The target was a DUF4219 domain-containing protein from asterids, possibly a single domain of it.

Target sequence: MASNSDSQSSLIPIFDGDDYDYWKIKIRTVLRAEGLWNIVEKGFAEPEDEADLSEAELKKLESSRCQDARALSKLQMGVTKPIFTRISTASTAKEAWEILEGEFHGDEKVRSINLQSLKKDF

Starting nanobody, numbered sequentially along the chain: EVQLVESGGGLVQAGGSLRLSCAASGSTLSNMLSRWYRQAPGKQRELVASINSDGITNYVDSVKGRFTISRDNAENTLYLQMNSLKPEDTAVYYCWDLAFPTIPREYWGQGTQVTVSS

Backbone model:
Amino acid sequence: MASNSDSQSSLIPIFDGDDYDYWKIKIRTVLRAEGLWNIVEKGFAEPEDEADLSEAELKKLESSRCQDARALSKLQMGVTKPIFTRISTASTAKEAWEILEGEFHGDEKVRSINLQSLKKDF
Amino acid sequence: EVQLVESGGGLVQAGGSLRLSCAASGSTLSNMLSRWYRQAPGKQRELVASINSDGITNYVDSVKGRFTISRDNAENTLYLQMNSLKPEDTAVYYCWDLAFPTIPREYWGQGTQVTVSS
Repeated sequence: MASNSDSQSSLIPIFDGDDYDYWKIKIRTVLRAEGLWNIVEKGFAEPEDEADLSEAELKKLESSRCQDARALSKLQMGVTKPIFTRISTASTAKEAWEILEGEFHGDEKVRSINLQSLKKDF
Repeated sequence: EVQLVESGGGLVQAGGSLRLSCAASGSTLSNMLSRWYRQAPGKQRELVASINSDGITNYVDSVKGRFTISRDNAENTLYLQMNSLKPEDTAVYYCWDLAFPTIPREYWGQGTQVTVSS
């Protein structure tokens, strides 16, 4: 893979903190085209204990862990370093997605609420 | 879309028997790992019994020989036969299923109360 941008720039849109709704649409389309959107949107069940899984069931669970890791990797590559620090605690693609949604989808509303709270304290 | 509904709980004297049922709708149990959990007052939820898609069963030691998990694929229903009940079996019992057609999905029932009087 060429390192100078052609695969990352042309395949994974980058979110730098601006225009979240624009980036969200594009990255979701990338994930959907790769068959990864369902695991980002809905997650997958991680059972508390694996001891009673059959070999076939464990293989399917491991396949889902792999799919999730692929999706999470794309989200991590799709953000700049300052944004990455906000999602670095996420262990699943769904968790990372929900962090971004919570911090940036409601950004104007959250900023407005926080500003009103600060004004009230003054 | 998948719903699990438990039934068969109630009040029973020690040494008695109950049969819990968990009827599934919206998906089939035949491709699922199924479990019964219980939660006694003031305690954490614990696994009681499981049956995987190959029909292999597992039990917590405290119920071995007394409880039997089974599944009727034609009726899409999971069962827990509870014999020789003891007061320490008093709990809310929950059915739980993990579906494996593509991405694992877990489903919980609402629970059914089992009370064993001494």

All structures and binding effects described here were predicted by computation, and none was measured.

L33F/S53P/E106Q vs. the starting nanobody, which served as the template: a large advantage to the template in predicted binding. Binder L33, in CDR1, had rested against target D52 and L53, while S53, in CDR2, hydrogen-bonded to target E57 through both backbone and side chain. E106, in CDR3, lay against target A45. The variant could not be placed reliably. Proline has neither a hydroxyl nor a backbone NH, making S53P a plausible cause, although the replacements were not separated.

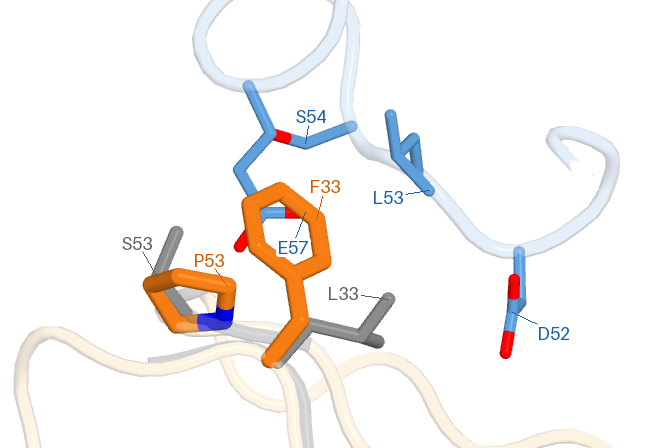
L33F and S53P overlaid on the template's pose near target D52, L53, S54 and E57, with old side chains gray, new ones orange and target residues blue. Only one of the repeated predictions is pictured each time, with dashes for its possible hydrogen bonds; the text follows the consensus of the predictions, so the two can differ.

The binder bearing F100I/I103L was predicted to underperform the template. In CDR3, F100 had lain against target E57 and K60, and I103 against target N38, I39 and F44. No dependable binding arrangement emerged for the variant. Both replacements kept the side chains hydrophobic, so shape may have mattered: one removed a flat ring and the other moved a branch point.

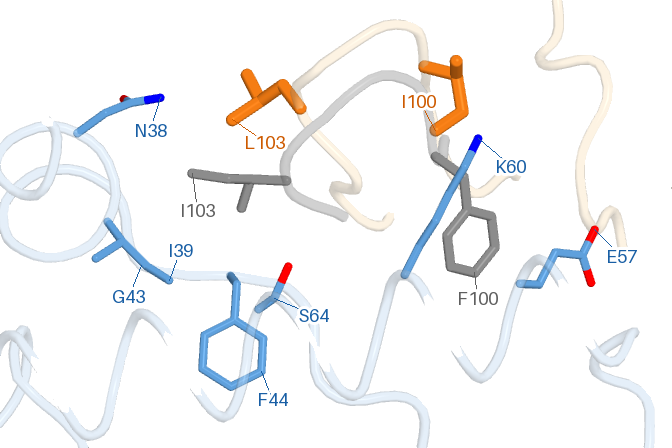
F100I and I103L superimposed on the template's pose, with target N38, I39, F44, E57 and K60.

The model suggested that N52Q/S53P/F100N left affinity for the target far lower than before. Binder N52, in CDR2, had only grazed target D52, L53, S54 and E57. The other replacements removed the serine that bonded to E57 and exchanged the ring lying on E57 and K60 for a small polar amide. The variant's position was uncertain, but disturbing the contacts with E57 from both loops could have been costly.

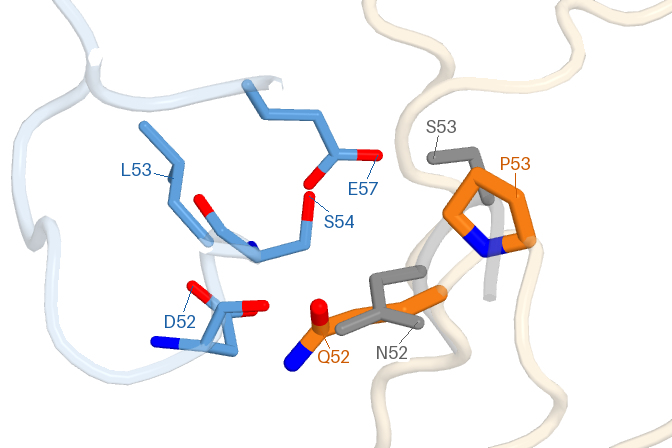
N52Q and S53P set onto the template's pose beside target D52, L53, S54 and E57.

I103V vs. the template was a tie in predicted binding. Valine, one carbon shorter than isoleucine, still met target I39 and F44 but no longer packed against N38. This suggested that the hydrophobic contact was the useful part and that a smaller branched side chain could supply it. The template kept I103.

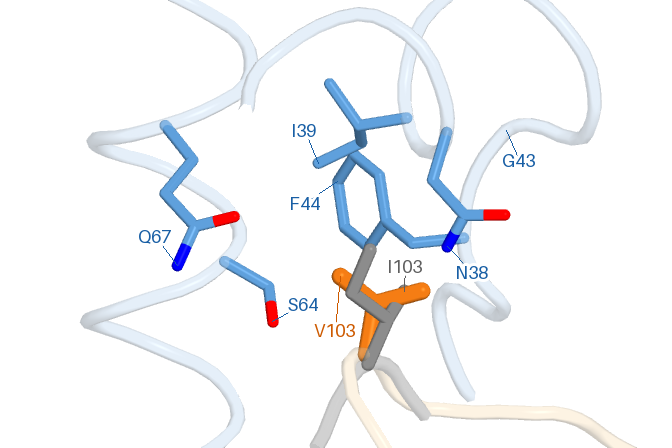
I103V with target N38, I39 and F44.

The binder bearing R35K/S50Q/S53Y fell far short of the template in the predictions. R35, in CDR1, had formed a salt bridge with target D52 and a hydrogen bond to the backbone of target D49. S50, in CDR2, also bonded to D52, and S53 to E57. The variant found no convincing fit. Lysine retains the charge of arginine but not its broad hydrogen-bonding group, and both serines became much larger, so any of these changes could have upset the polar network.

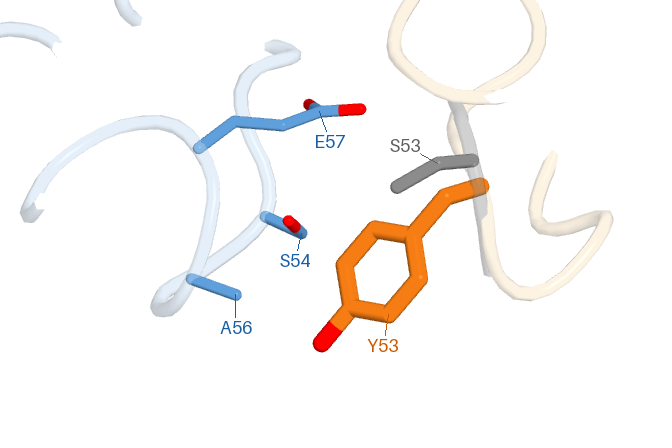
S53Y overlaid on the template's pose near target S54, A56 and E57.

According to the model, S53I left affinity far lower than before, with no trustworthy placement on the target. This design isolated binder position 53. Isoleucine keeps the backbone NH but replaces the hydroxyl that bonded to target E57 with a bulky hydrocarbon. A small hydrogen-bond donor probably suited that carboxylate better, which would also fit the earlier designs containing proline or tyrosine here.

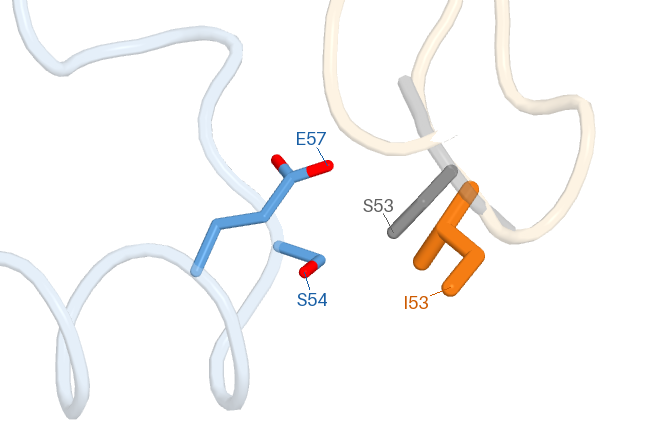
S53I superimposed on the template's pose beside target S54 and E57.

L98A vs. the template: predicted binding strongly favored the template. Binder L98, in CDR3, had sat against the ring of target P47, and the alanine variant had no well-defined binding geometry. A lone methyl group was probably too short to cover this nonpolar surface, and it may also have given the loop less support.

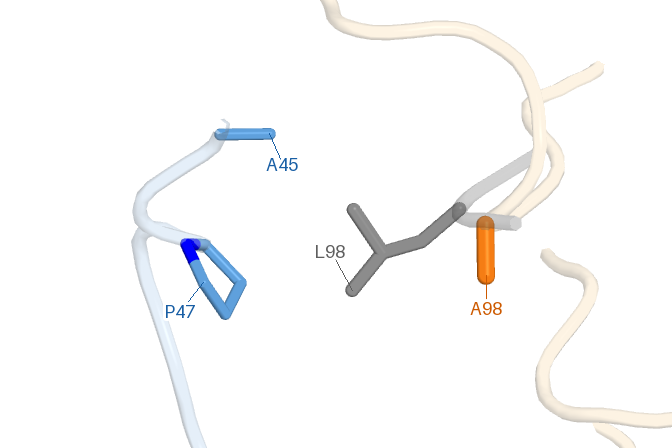
L98A placed on the template's pose with target A45 and P47.

The binder bearing F100T/I103L/P104I was predicted to perform far worse than the template. Binder P104 had nestled against target F44, L61 and S64, and its backbone hydrogen-bonded to that of target A45. The variant could not be positioned with confidence. Losing proline's rigidity may have loosened this stretch of CDR3, but the neighboring contacts at 100 and 103 changed too, so its share remained unknown.

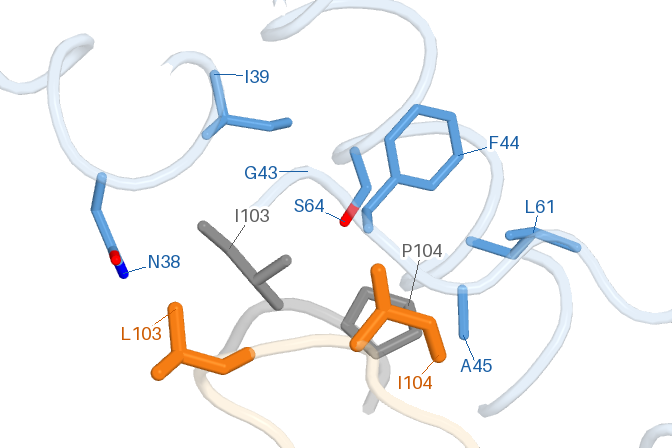
P104I and I103L overlaid on the template's pose near target I39, F44, A45, L61 and S64.

The model put the affinity of S50A/R105T far below that of the template. Binder S50 had hydrogen-bonded to target D52, and R105, in CDR3, to the backbone of target G43. No reliable complex was obtained. Alanine cannot make the serine's side-chain bond, and threonine has much less reach than arginine, so either loss was a possible explanation.

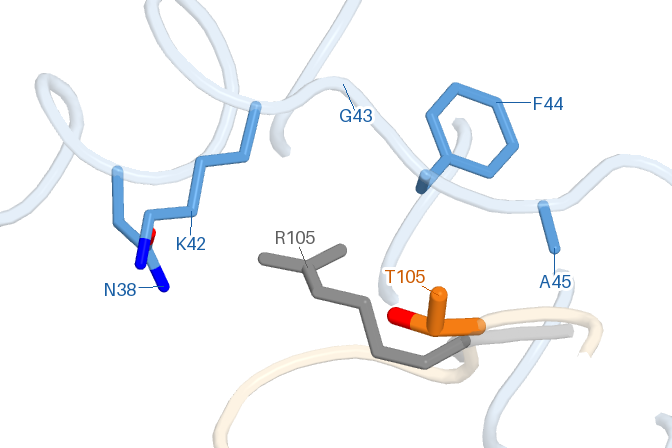
R105T set onto the template's pose with target K42, G43, F44 and A45.

L98M/I103V vs. the template: advantage to the variant in predicted binding. Methionine kept the contact that L98 had made with target P47 and added one with A45, while V103 again met I39 and F44. Because I103V alone had been a tie, the gain most likely came from L98M. Its long, flexible side chain seemed to cover a surface that alanine could not reach. This design became the template, carrying both replacements forward.

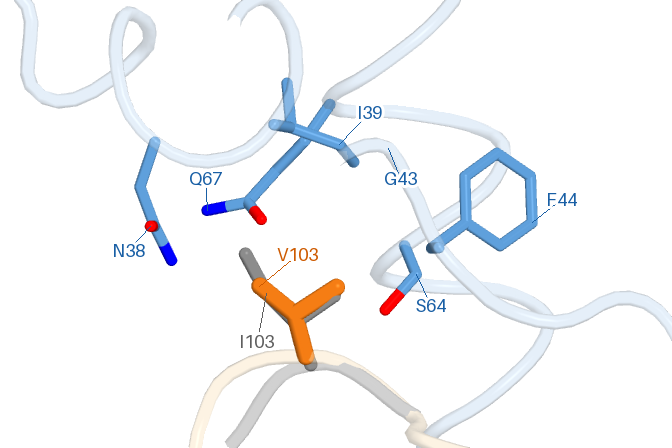
I103V near target N38, I39 and F44.

The binder bearing R35N was predicted to underperform the new template by a wide margin, and its placement was unresolved. Asparagine is neutral and much shorter than arginine, so it could not reproduce the salt bridge to target D52 and was unlikely to reach the D49 backbone. As a single replacement, it pointed to R35 as an anchor on this acidic loop.

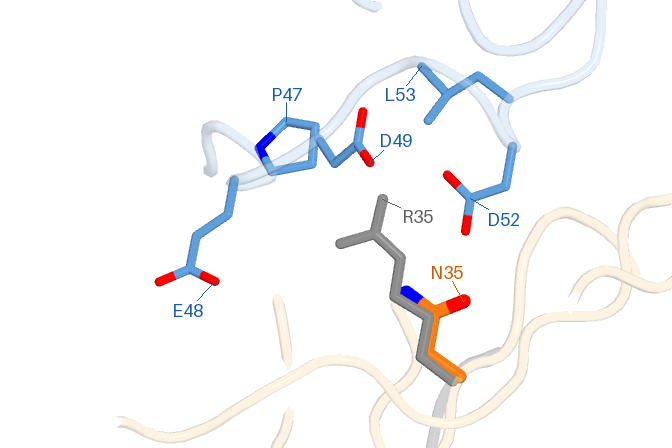
R35N superimposed on the template's pose beside target E48, D49 and D52.

The model indicated that E106Y left affinity much lower than before. Binder E106 had simply leaned on target A45, and the tyrosine variant yielded no credible arrangement. That modest contact did not explain so large a loss. The ring may have crowded the site, or the glutamate may have helped shape CDR3.

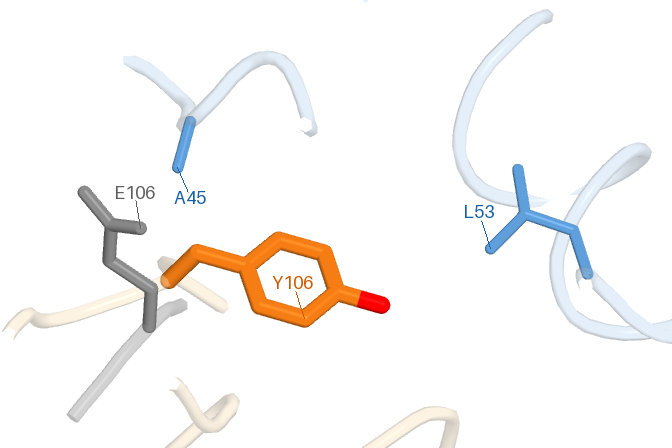
E106Y with target A45 and L53.

N52E vs. the template gave the template a large lead in predicted binding. In this template, binder N52 hydrogen-bonded to the backbone of target D52 and touched target S54. The variant had no dependable pose. Glutamate lacks the amide's donor group and would bring a negative charge close to target D52 and E57, so repulsion, extra length or both could have been responsible.

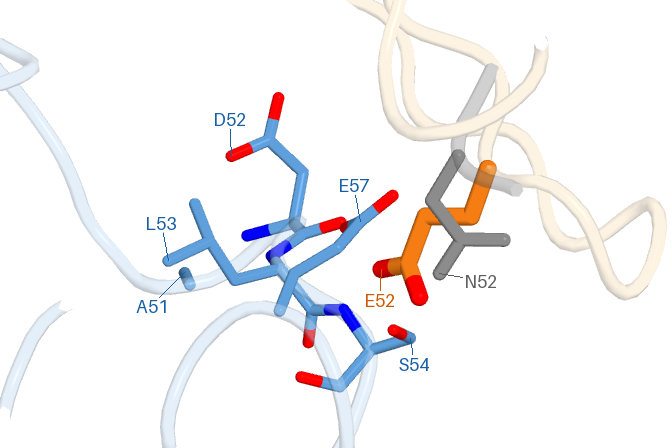
N52E overlaid on the template's pose near target D52, L53, S54 and E57.

The binder bearing P101G/T102S/R105Q outperformed the template in the predictions. All of these replacements lay in CDR3. Neither P101 nor G101 made lasting contact with the target, and position 102 went from brushing target S64 to brushing N38 and Q67. Q105 preserved the hydrogen bond to the G43 backbone, suggesting that a positive charge was unnecessary there, while binder P104 lost its contact with target L61. These contacts did not account for the gain, though glycine may have let the loop settle differently. The replacements were carried forward together as the new template.

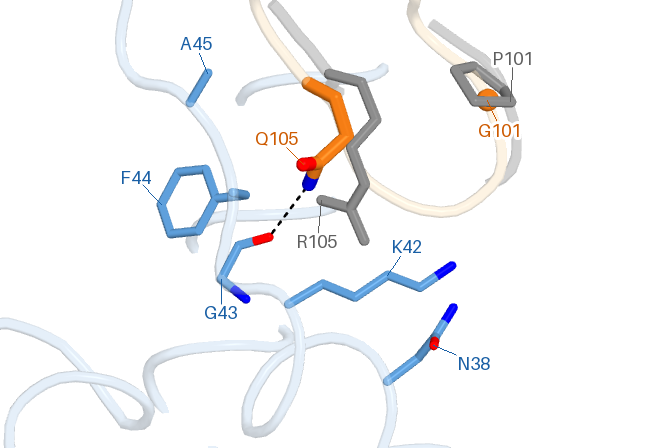
R105Q and P101G with target N38, K42, G43, F44 and A45.

The model suggested that L33Y/S53N/S102T sharply lowered affinity. In the template, binder L33 rested on target D52 and L53 and made a backbone hydrogen bond to E57, S53 bonded to target S54 and E57, and S102 had only glancing contacts. The variant could not be located reliably. Restoring T102 was a small change, so the added bulk at 33 or 53 seemed the likelier cause, even though asparagine can donate hydrogen bonds.

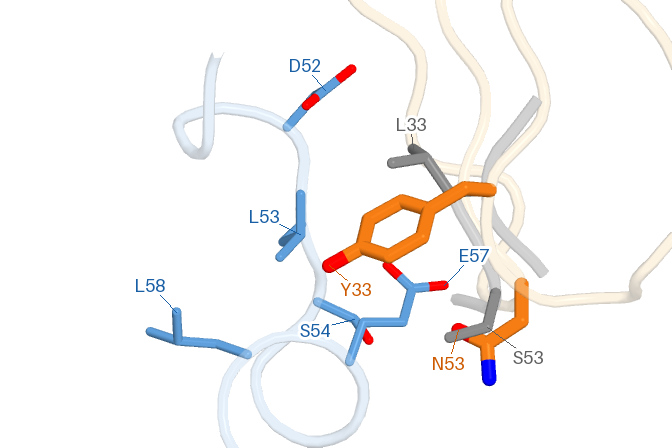
L33Y and S53N set onto the template's pose beside target D52, L53, S54 and E57.

S53R/D54S/F100Y vs. the template: a large predicted advantage to the template. Binder S53 had bonded to target S54 and E57, binder D54 had just skimmed target S54, and F100 had lain on E57 and K60. No convincing complex resulted. Arginine might seem a natural partner for E57, but it may have been too long for a site that suited serine. The effects of D54S and of the added hydroxyl at 100 could not be separated from it.

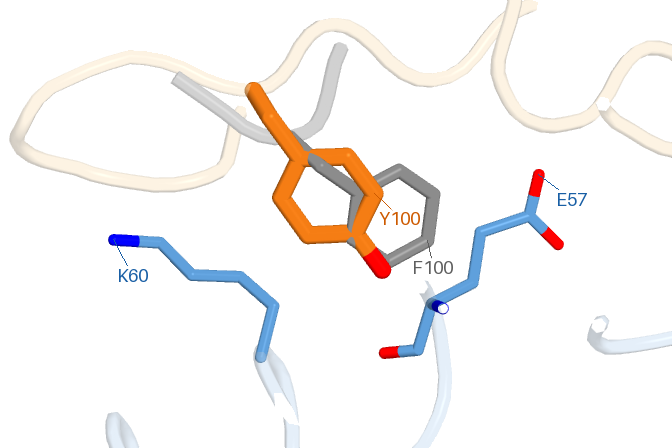
F100Y superimposed on the template's pose with target E57 and K60.

The binder bearing A99D was predicted to outperform the template, and the replacement was kept. Neither alanine nor aspartate at this CDR3 position touched the target consistently, so direct contacts did not explain the improvement. An effect on loop conformation or on longer-range electrostatics was possible.

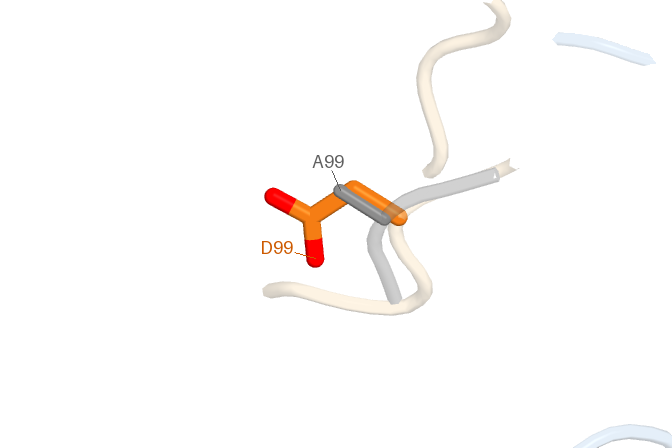
A99D, with no target residue close enough to be drawn.

The best design overall combined L98M, A99D, P101G, T102S, I103V and R105Q, all in CDR3, and was predicted to bind far better than the starting nanobody. Its interface was modelled with confidence and included backbone hydrogen bonds from binder G101 and S102 to target K60, as well as a salt bridge from framework R45 to target E48.

Its sequence: EVQLVESGGGLVQAGGSLRLSCAASGSTLSNMLSRWYRQAPGKQRELVASINSDGITNYVDSVKGRFTISRDNAENTLYLQMNSLKPEDTAVYYCWDMDFGSVPQEYWGQGTQVTVSS

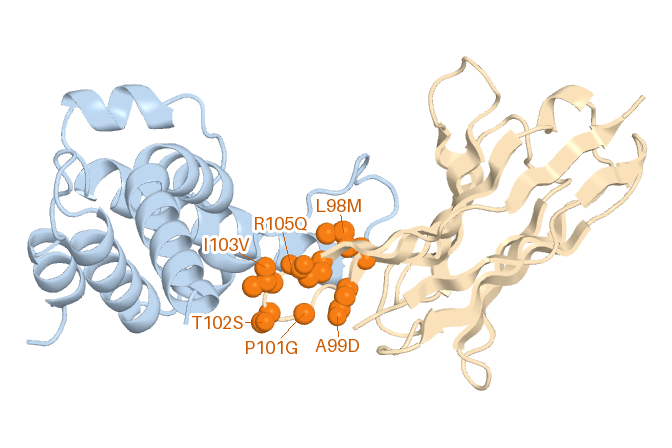
The whole final complex, with the target pale blue, the binder pale orange and the side chains that differ from the start as orange spheres.

For this target, the predictions favored precise polar partners along the acidic stretch from E48 to E57. On the binder, that meant a long, positive R35 for target D49 and D52, a neutral amide at 52 for the D52 backbone, and a small hydroxyl at 53 for E57. S50 and L33 also met D52, although neither was tested alone.

In CDR3, the predictions favored well-fitted hydrophobic side chains: a long one such as methionine at 98 over target A45 and P47, and valine or isoleucine at 103 against I39 and F44. The best design also retained W96 on target P47, F100 on L53, E57 and K60, and P104 on F44 with its backbone bond to A45. Glutamine sufficed at 105 to bond to target G43, and the loop did well with aspartate at 99 and with glycine and serine at 101 and 102.

The clearest changes to avoid were a short, neutral side chain at 35, an acid at 52, a bulky hydrophobe at 53, truncation at 98 and tyrosine at 106. Every design that replaced S53 or F100 was predicted to bind worse, though F100 was only ever changed alongside other positions.